Student: The target is a bacterial DUF6922 domain-containing protein: MSNRKVPLPELLRPLFWDTDFDHLRIPDHKQYIIERVLEYGDDEAVRWLWHTFGPSAIADVVRRSRAISPNTANLWALVLSIPREDIRCFSRHFRTTSKSF

The starting antibody Fv, numbered sequentially along each chain (H: heavy, L: light), is: VH: EVKLEESGGGLVQPGGSMKLSCVASGFPFGFARMNWVRQSPEKGLEWVAEINTKRNNYGTHYAESVKGRFTISRDDSKSSVYLQMNNLRPEDTGIYYCTREDLNALKYWGQGTLVTVSA VL: DIVLTQSPASLAVSLGQRATISCRASESLEGYGFIDLNWFQQKPGQPPKLLIYSASILASGVPARFSGSGSGTDFSLNIHPMEEDDIAMYFCQQDFDDPRTFGGGTKLEIK

Structure prediction before any mutation:
Amino acid sequence: MSNRKVPLPELLRPLFWDTDFDHLRIPDHKQYIIERVLEYGDDEAVRWLWHTFGPSAIADVVRRSRAISPNTANLWALVLSIPREDIRCFSRHFRTTSKSF
Amino acid sequence: EVKLEESGGGLVQPGGSMKLSCVASGFPFGFARMNWVRQSPEKGLEWVAEINTKRNNYGTHYAESVKGRFTISRDDSKSSVYLQMNNLRPEDTGIYYCTREDLNALKYWGQGTLVTVSA
Amino acid sequence: DIVLTQSPASLAVSLGQRATISCRASESLEGYGFIDLNWFQQKPGQPPKLLIYSASILASGVPARFSGSGSGTDFSLNIHPMEEDDIAMYFCQQDFDDPRTFGGGTKLEIK
């Protein structure tokens, strides 16, 4: 069942300006696709993501991603009810900009 | 075409300092996580440091062996990554590669620049 | 740190035959739907070149004679059929836990 490799819909193309969009496949690039849509996607892209992968797969990426921003991780931790201590992005935080928190 | 060109390597005495540069072209530099990886005959390939994007507050991470001595930085306006290396030790000897991540992997590498730390 | 142990350290394979290189991790490289094991090729005087990421996905431009497999702690790189262009060092590398670590390398030669 999961051996079929599916290209991404064209509505997502603007989110992948720095890689070869035409070679991205579901499920091969699941983590990368989820990260990019969470970081840069609009409501339509996020709805597609939710229906395509589901909240469990999205939560797994939020927990383990090295690539999503702290703001994105915080938002989706609230949406998906993920304890802050389970999120790799926050524990990898070593040096920050001089901005207040 | 993605290109990464390291420079700044050479011979330095233990305790000395050196700054490596990497100039990038052929991709939107400001959106890329950048890394330094070194290679020596004794230790093989070793990840050294990572610097994230402006969106990730330019977050940095270091290998334990270099923490406190090395500083990775970037200048997005010059499409450049830097590695300031202080208090150099003989075990820091190796070829230093600048790398760009793509698809969360170390996809693109420069040619490397040799750093030799010897009395 | 996750230690990656490659075997063999050196391998000679006849043209047209199969080369198999193993990588064993000190901890599982798999979790939350991720398999964070990559393979690199390095020819003399060149930087490493990404061959395979996520254990089994070929990087763009890599010939189909390269394949990767494995899960958990045990991974393999296969080259079939072996060609002269494949003479190189091969390294596995993991992104599952910090810091990123590399295997010690396998030298592949023509028999």

Tutor: All structures and outcomes here are model predictions, untested by experiment.

Student: What does H:Leu103Pro do?

Tutor: The variant ranks far lower. H:Leu103, in CDR-H3, rests against target His29 and Tyr32, while the proline variant has no reliable placement. Proline probably shortens the hydrophobic reach and constrains the loop.

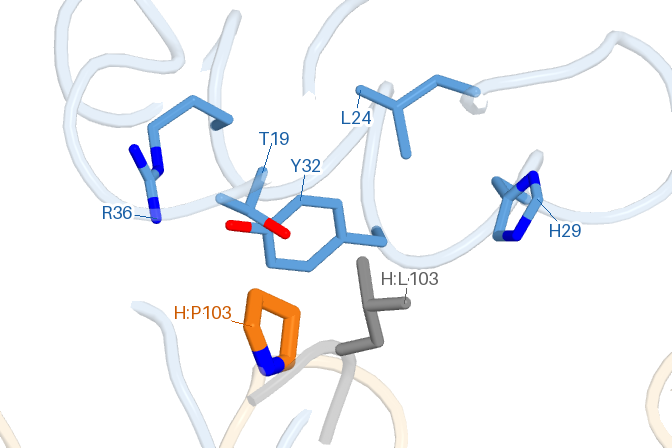
H:Leu103Pro overlaid on the starting pose near target His29 and Tyr32, with the old side chain gray, the new orange and the target blue. In every panel, a dashed line is a polar contact in that particular model; only those that persist from model to model count as bonds in the text.

Student: And H:Glu101Asp, H:Lys107Phe and L:Phe96Leu together?

Tutor: Binding is far less likely, by the model, and no clear pose emerges. H:Glu101 originally pairs with target Arg66, L:Phe96 lies against target Arg64, and H:Lys107 has no steady contact. Shorter aspartate might miss its partner, but the replacements cannot be separated here.

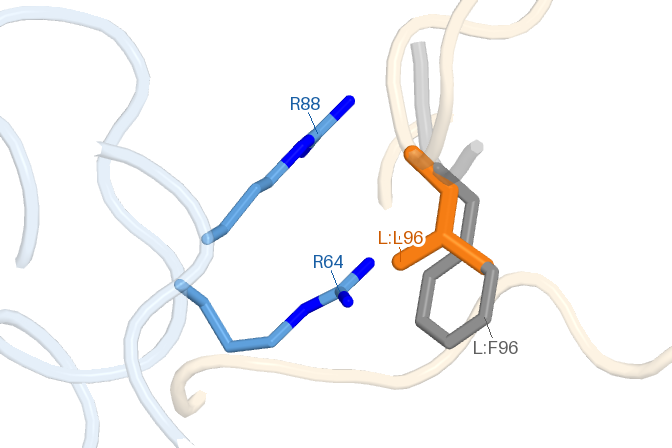
L:Phe96Leu overlaid on the starting pose near target Arg64 and Arg88.

Student: How about H:Arg55Glu, H:Gly59Leu, L:Tyr32Ser and L:Asp98Phe?

Tutor: A much weaker binder is expected, with no dependable pose. H:Arg55 forms a salt bridge with target Glu39, which glutamate would repel. The variant also gives up L:Tyr32's packing and L:Asp98's bridges to target Arg88 and Arg92, so several causes are plausible.

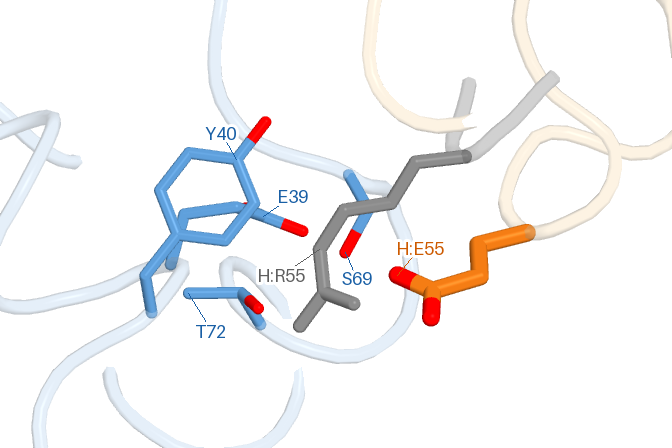
H:Arg55Glu near target Glu39 and Tyr40.

Student: What about H:Arg55His, H:Asn104Asp, L:Asp36Tyr and L:Asp95Ser?

Tutor: That ranks far lower. Histidine still touches target Glu39 and Tyr40 but loses the salt bridge. In a different pose, H:Asp104 pairs with target Arg64 and Arg88, whereas asparagine hydrogen-bonds to Glu35. Charge repulsion from Glu35 may contribute to the move.

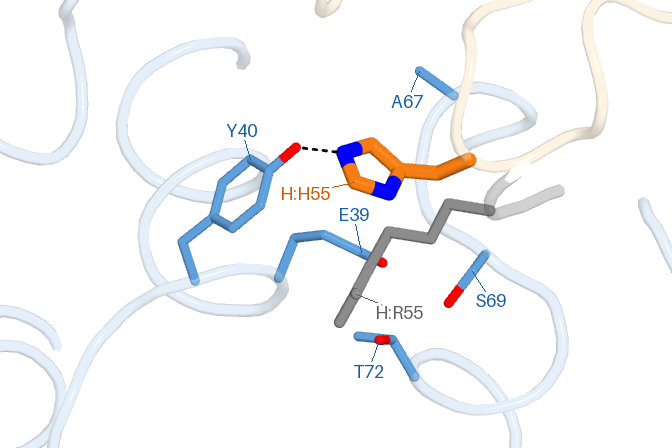
H:Arg55His near target Glu39 and Tyr40.

Student: And L:Ile57Val alone?

Tutor: The ranking is essentially unchanged. Both side chains sit against target Asp28 from CDR-L2, so the extra carbon seems dispensable. The starting design remains the template.

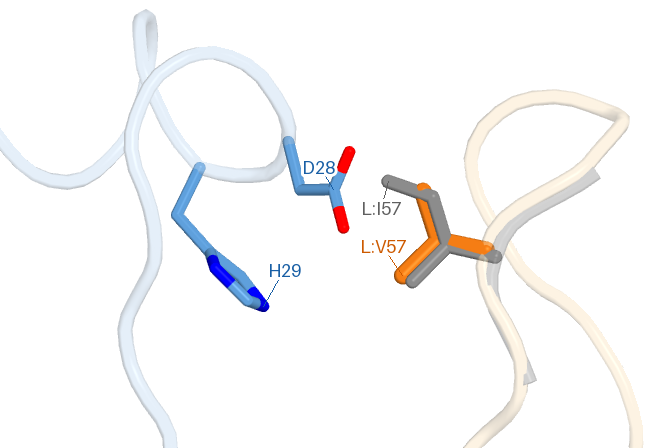
L:Ile57Val near target Asp28 and His29.

Student: What happens with H:Asn52Tyr?

Tutor: It is expected to be a stronger binder and becomes the template. In CDR-H2, asparagine only grazes target Arg66. Tyrosine lies against it and hydrogen-bonds to its backbone and to target Arg92, suggesting that a longer, polar aromatic fills unused space.

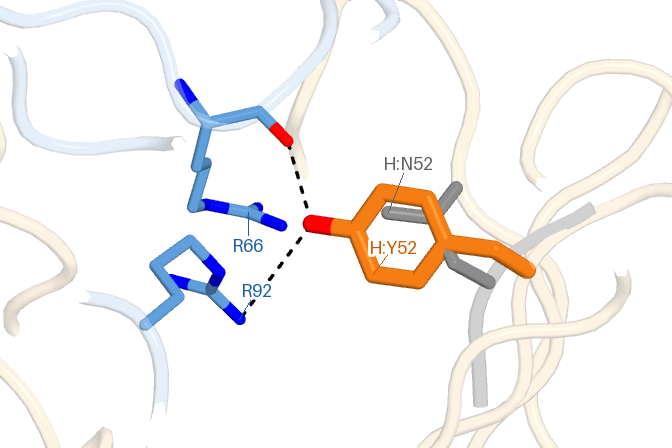
H:Asn52Tyr near target Arg66 and Arg92.

Student: And H:Asp102Thr?

Tutor: This ranks lower. Aspartate hydrogen-bonds to target Thr19, which threonine merely brushes, and H:Leu103 slips off target His29. A new bridge from H:Arg100 to target Asp18 apparently fails to compensate.

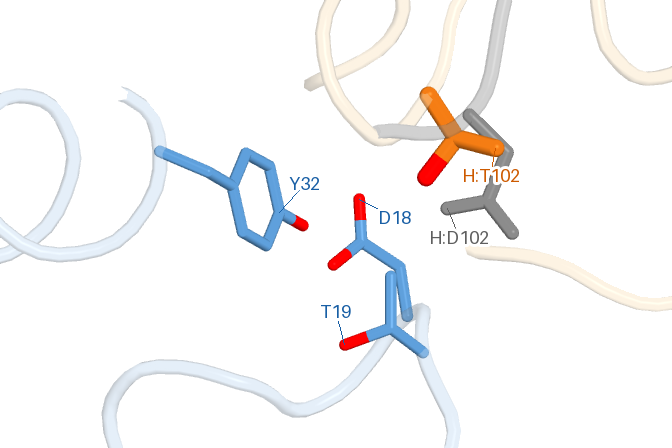
H:Asp102Thr near target Asp18, Thr19 and Tyr32.

Student: What of H:Pro28Tyr, L:Asp36Ser, L:Asp95Gln and L:Asp97Glu?

Tutor: By the model, the variant is much less likely to bind. H:Pro28 touches target Trp17 and Asp18, but tyrosine keeps only Trp17. The pose shifts, losing the bonds from L:Asp95's backbone to target Arg88 and from H:Asp102 to Thr19. New salt bridges appear, seemingly without making up the loss.

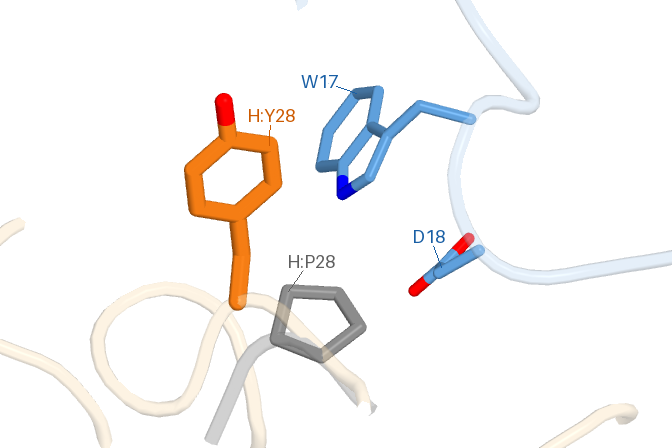
H:Pro28Tyr near target Trp17 and Asp18.

Student: Suppose we combine H:Glu101Asp, H:Asp102His, H:Leu103Pro and L:Phe96Leu?

Tutor: It ranks far lower and finds no convincing pose. The CDR-H3 stretch contacting target Arg66, Thr19, His29 and Tyr32 is rewritten. The proline could suffice, given its effect alone.

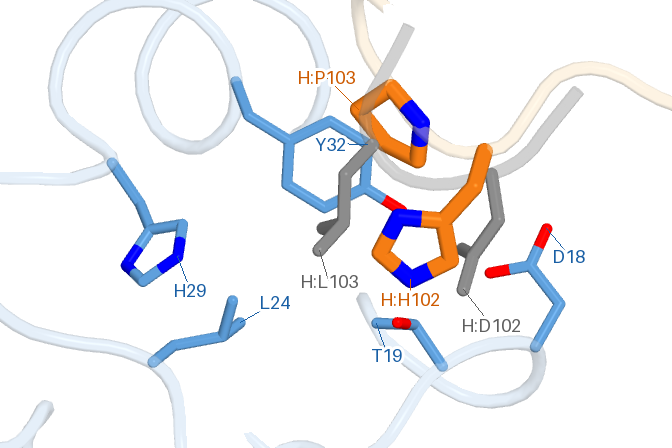
H:Leu103Pro and H:Asp102His overlaid on the template's pose near target Thr19, His29 and Tyr32.

Student: How do H:Phe31Tyr, L:Tyr32Trp and L:Asp98Leu fare?

Tutor: Expect a weaker binder. The larger aromatics add contacts, H:Tyr31 with target Tyr40 and L:Trp32 with Arg88. However, leucine trades bridges to target Arg88 and Arg92 for packing on Arg66 and Phe94, and H:Glu50 and H:Glu101 lose their bridges too. Lost charge pairing may outweigh the added packing.

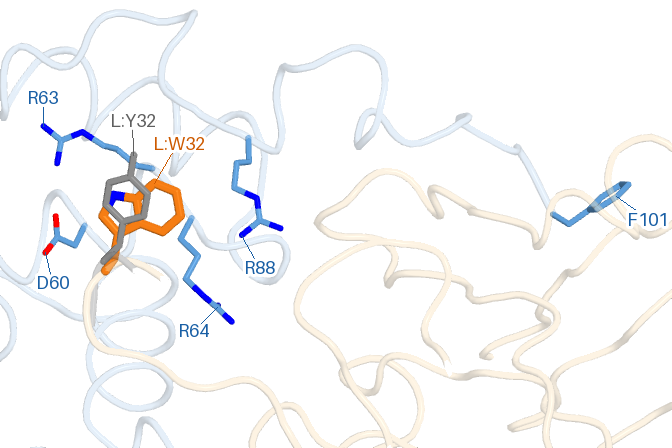
L:Tyr32Trp near target Asp60, Arg64 and Arg88.

Student: And L:Gly31Asp, L:Ile57Val, L:Leu58Phe and L:Arg100Tyr?

Tutor: This variant is more likely to bind, by the model, and all four enter the template. L:Asp31 bridges to target Arg64 and Arg88, where glycine had no steady contact. L:Tyr100 packs against target Arg66, removing a positive charge from beside another. Both plausibly help, though neither is tested alone. L:Val57 keeps its contact, and L:Phe58 only skims target His23.

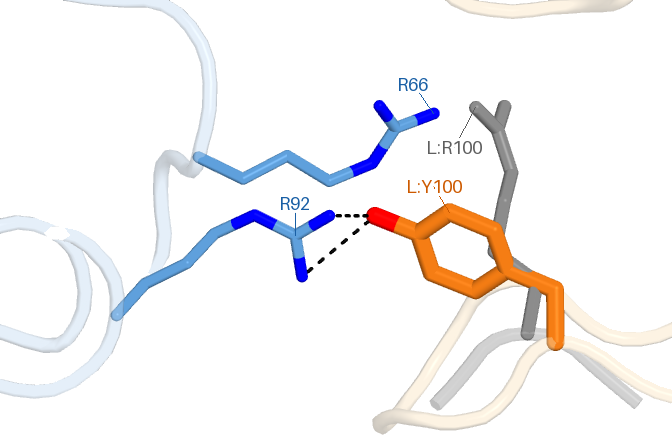
L:Arg100Tyr near target Arg66 and Arg92.

Student: What does L:Phe96Leu do by itself?

Tutor: It ranks about the same, and the template stays. The backbone bond to target Arg88 fades, while small gains and losses occur elsewhere. This hints that the earlier combinations containing it suffered from their other replacements, although the template has since changed.

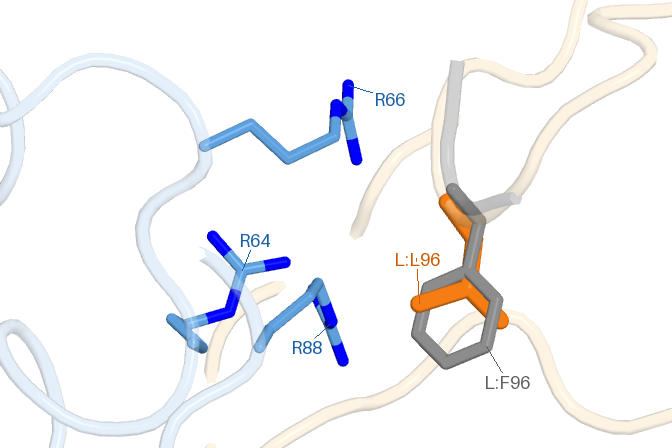
L:Phe96Leu near target Arg64, Arg66 and Arg88.

Student: What about H:Tyr52Met, L:Asp31Arg and L:Asp36Thr?

Tutor: Predicted binding is weaker. Methionine loses the bond to target Arg66's backbone. Both aspartates bridge to target Arg64 in the template, and neither replacement holds a steady contact. Arginine probably suits this positive patch poorly.

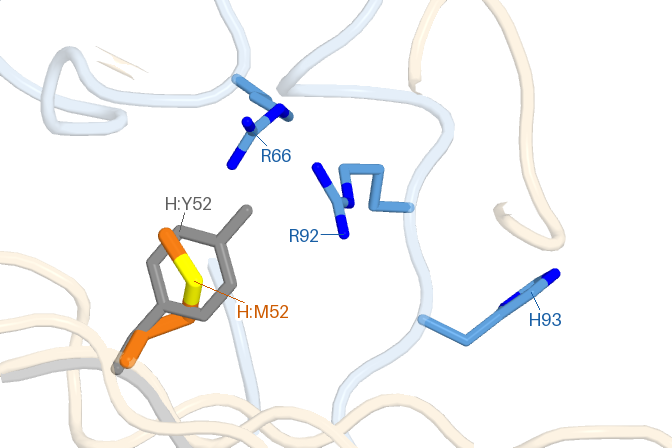
H:Tyr52Met near target Arg66 and Arg92.

Student: And H:Leu103Lys, L:Asp31Gly and L:Phe58Leu?

Tutor: They rank far lower. Lysine still lies against target Tyr32 and hydrogen-bonds to Thr19, but puts a charge where leucine offered a hydrophobic surface. That may be costly, as may losing L:Asp31's salt bridges.

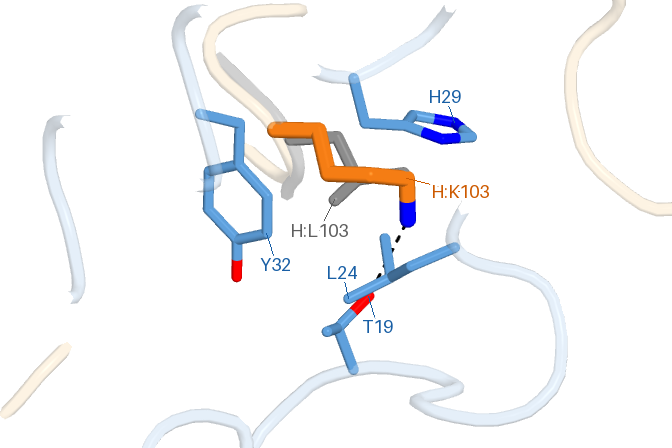
H:Leu103Lys near target Thr19, Leu24, His29 and Tyr32.

Student: How about H:Glu50Trp, H:Asn104Glu and L:Asp36Gln?

Tutor: The model makes binding far less likely and settles on no pose. Glutamate would put a negative charge by target Glu35, H:Asn104's partner, while glutamine cannot keep the salt bridge to Arg64. Tryptophan adds bulk at a position without steady target contact. Any could contribute.

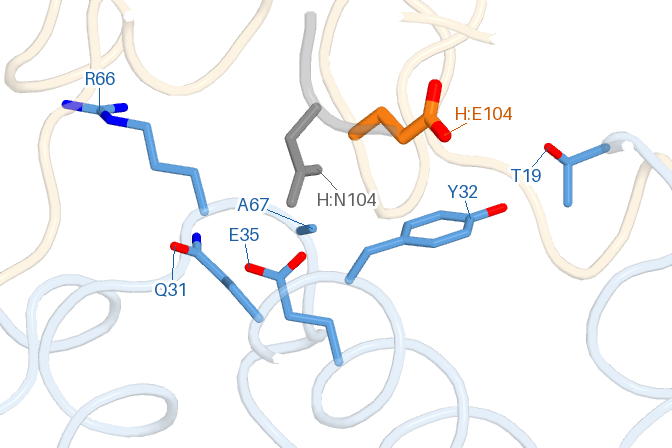
H:Asn104Glu near target Glu35 and Arg66.

Student: What comes of H:Tyr52Asn, L:Asp31Gly, L:Val57Ile and L:Phe96Pro?

Tutor: A far weaker binder is expected. Proline keeps the backbone bond to target Arg88, and isoleucine still touches Asp28. The likelier costs are the reversions at H:52 and L:31, which give up bonds to target Arg66, Arg64 and Arg88.

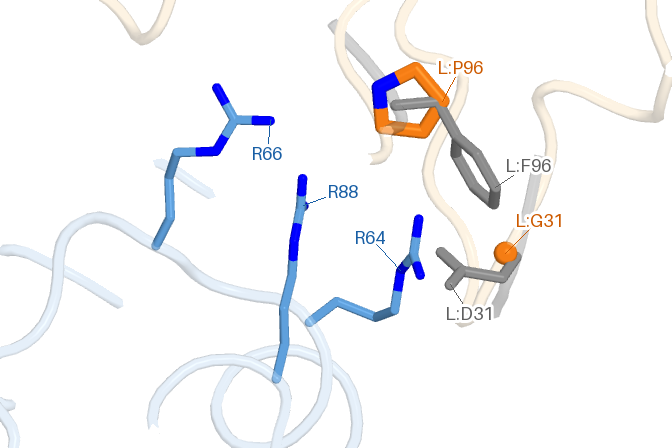
L:Phe96Pro and L:Asp31Gly near target Arg64, Arg66 and Arg88.

Student: And H:Asp102His, L:Phe58Leu, L:Phe96Tyr and L:Asp97Ser?

Tutor: The variant ranks far lower. Histidine preserves the bond to target Thr19, and tyrosine the backbone bond to Arg88. H:Leu103 loses its packing on Thr19 and L:Asp31 its packing on Arg64, but these modest changes do not explain so large a drop.

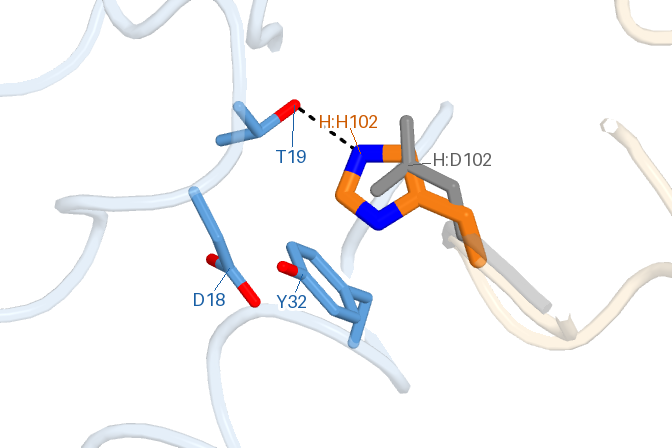
H:Asp102His near target Asp18, Thr19 and Tyr32.

Student: What about H:Lys107Tyr, L:Asp97Ser and L:Pro99Val?

Tutor: This ranks higher and becomes the template. Serine only brushes target Arg66 and Arg88, and the other two positions have no steady contact before or after. L:Asp98 regains its bridge to Arg88 as L:Asp31 loses its own, and H:Tyr52 loses its bond to Arg66. The contacts leave the gain unexplained, though loop shape may matter.

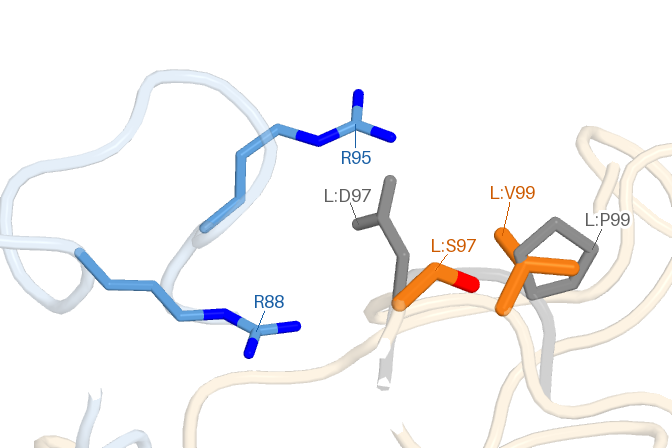
L:Asp97Ser and L:Pro99Val near target Arg88 and Arg95.

Student: Which design is best overall?

Tutor: That last variant, which ranks far above the start and has a confidently predicted interface. It carries H:Asn52Tyr, H:Lys107Tyr, L:Gly31Asp, L:Ile57Val, L:Leu58Phe, L:Asp97Ser, L:Pro99Val and L:Arg100Tyr.

Its sequence is: VH: EVKLEESGGGLVQPGGSMKLSCVASGFPFGFARMNWVRQSPEKGLEWVAEIYTKRNNYGTHYAESVKGRFTISRDDSKSSVYLQMNNLRPEDTGIYYCTREDLNALYYWGQGTLVTVSA VL: DIVLTQSPASLAVSLGQRATISCRASESLEDYGFIDLNWFQQKPGQPPKLLIYSASVFASGVPARFSGSGSGTDFSLNIHPMEEDDIAMYFCQQDFSDVYTFGGGTKLEIK

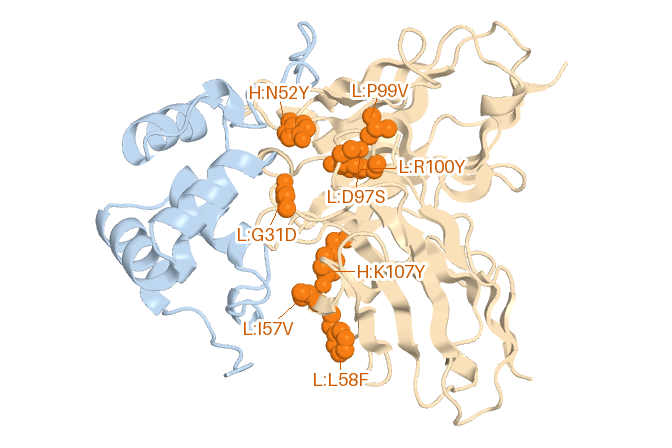
The final complex, target pale blue and binder pale orange, with side chains that differ from the start as orange spheres.

Student: So what does this target want from a binder?

Tutor: The predictions favor acids and aromatics facing its arginines: L:Asp31, L:Asp36, L:Tyr32 and L:Phe34 at Arg64, L:Asp98 at Arg88, and L:Tyr100 at Arg66. Tyrosine at H:52 helps when introduced, though its contacts fade in the final model.

Elsewhere they favor H:Asp102 at target Thr19, hydrophobic H:Leu103 against His29 and Tyr32, neutral H:Asn104 at Glu35, and positive H:Arg55 at Glu39. H:Pro28 and H:Phe31 cover target Trp17, while L:57 and L:96 tolerate conservative replacements.

They argue most directly against proline at H:103 and threonine at H:102. Combined replacements also suggest avoiding positive charge near the target's arginines, acids near Glu35 and Glu39, and trading salt bridges for bulk.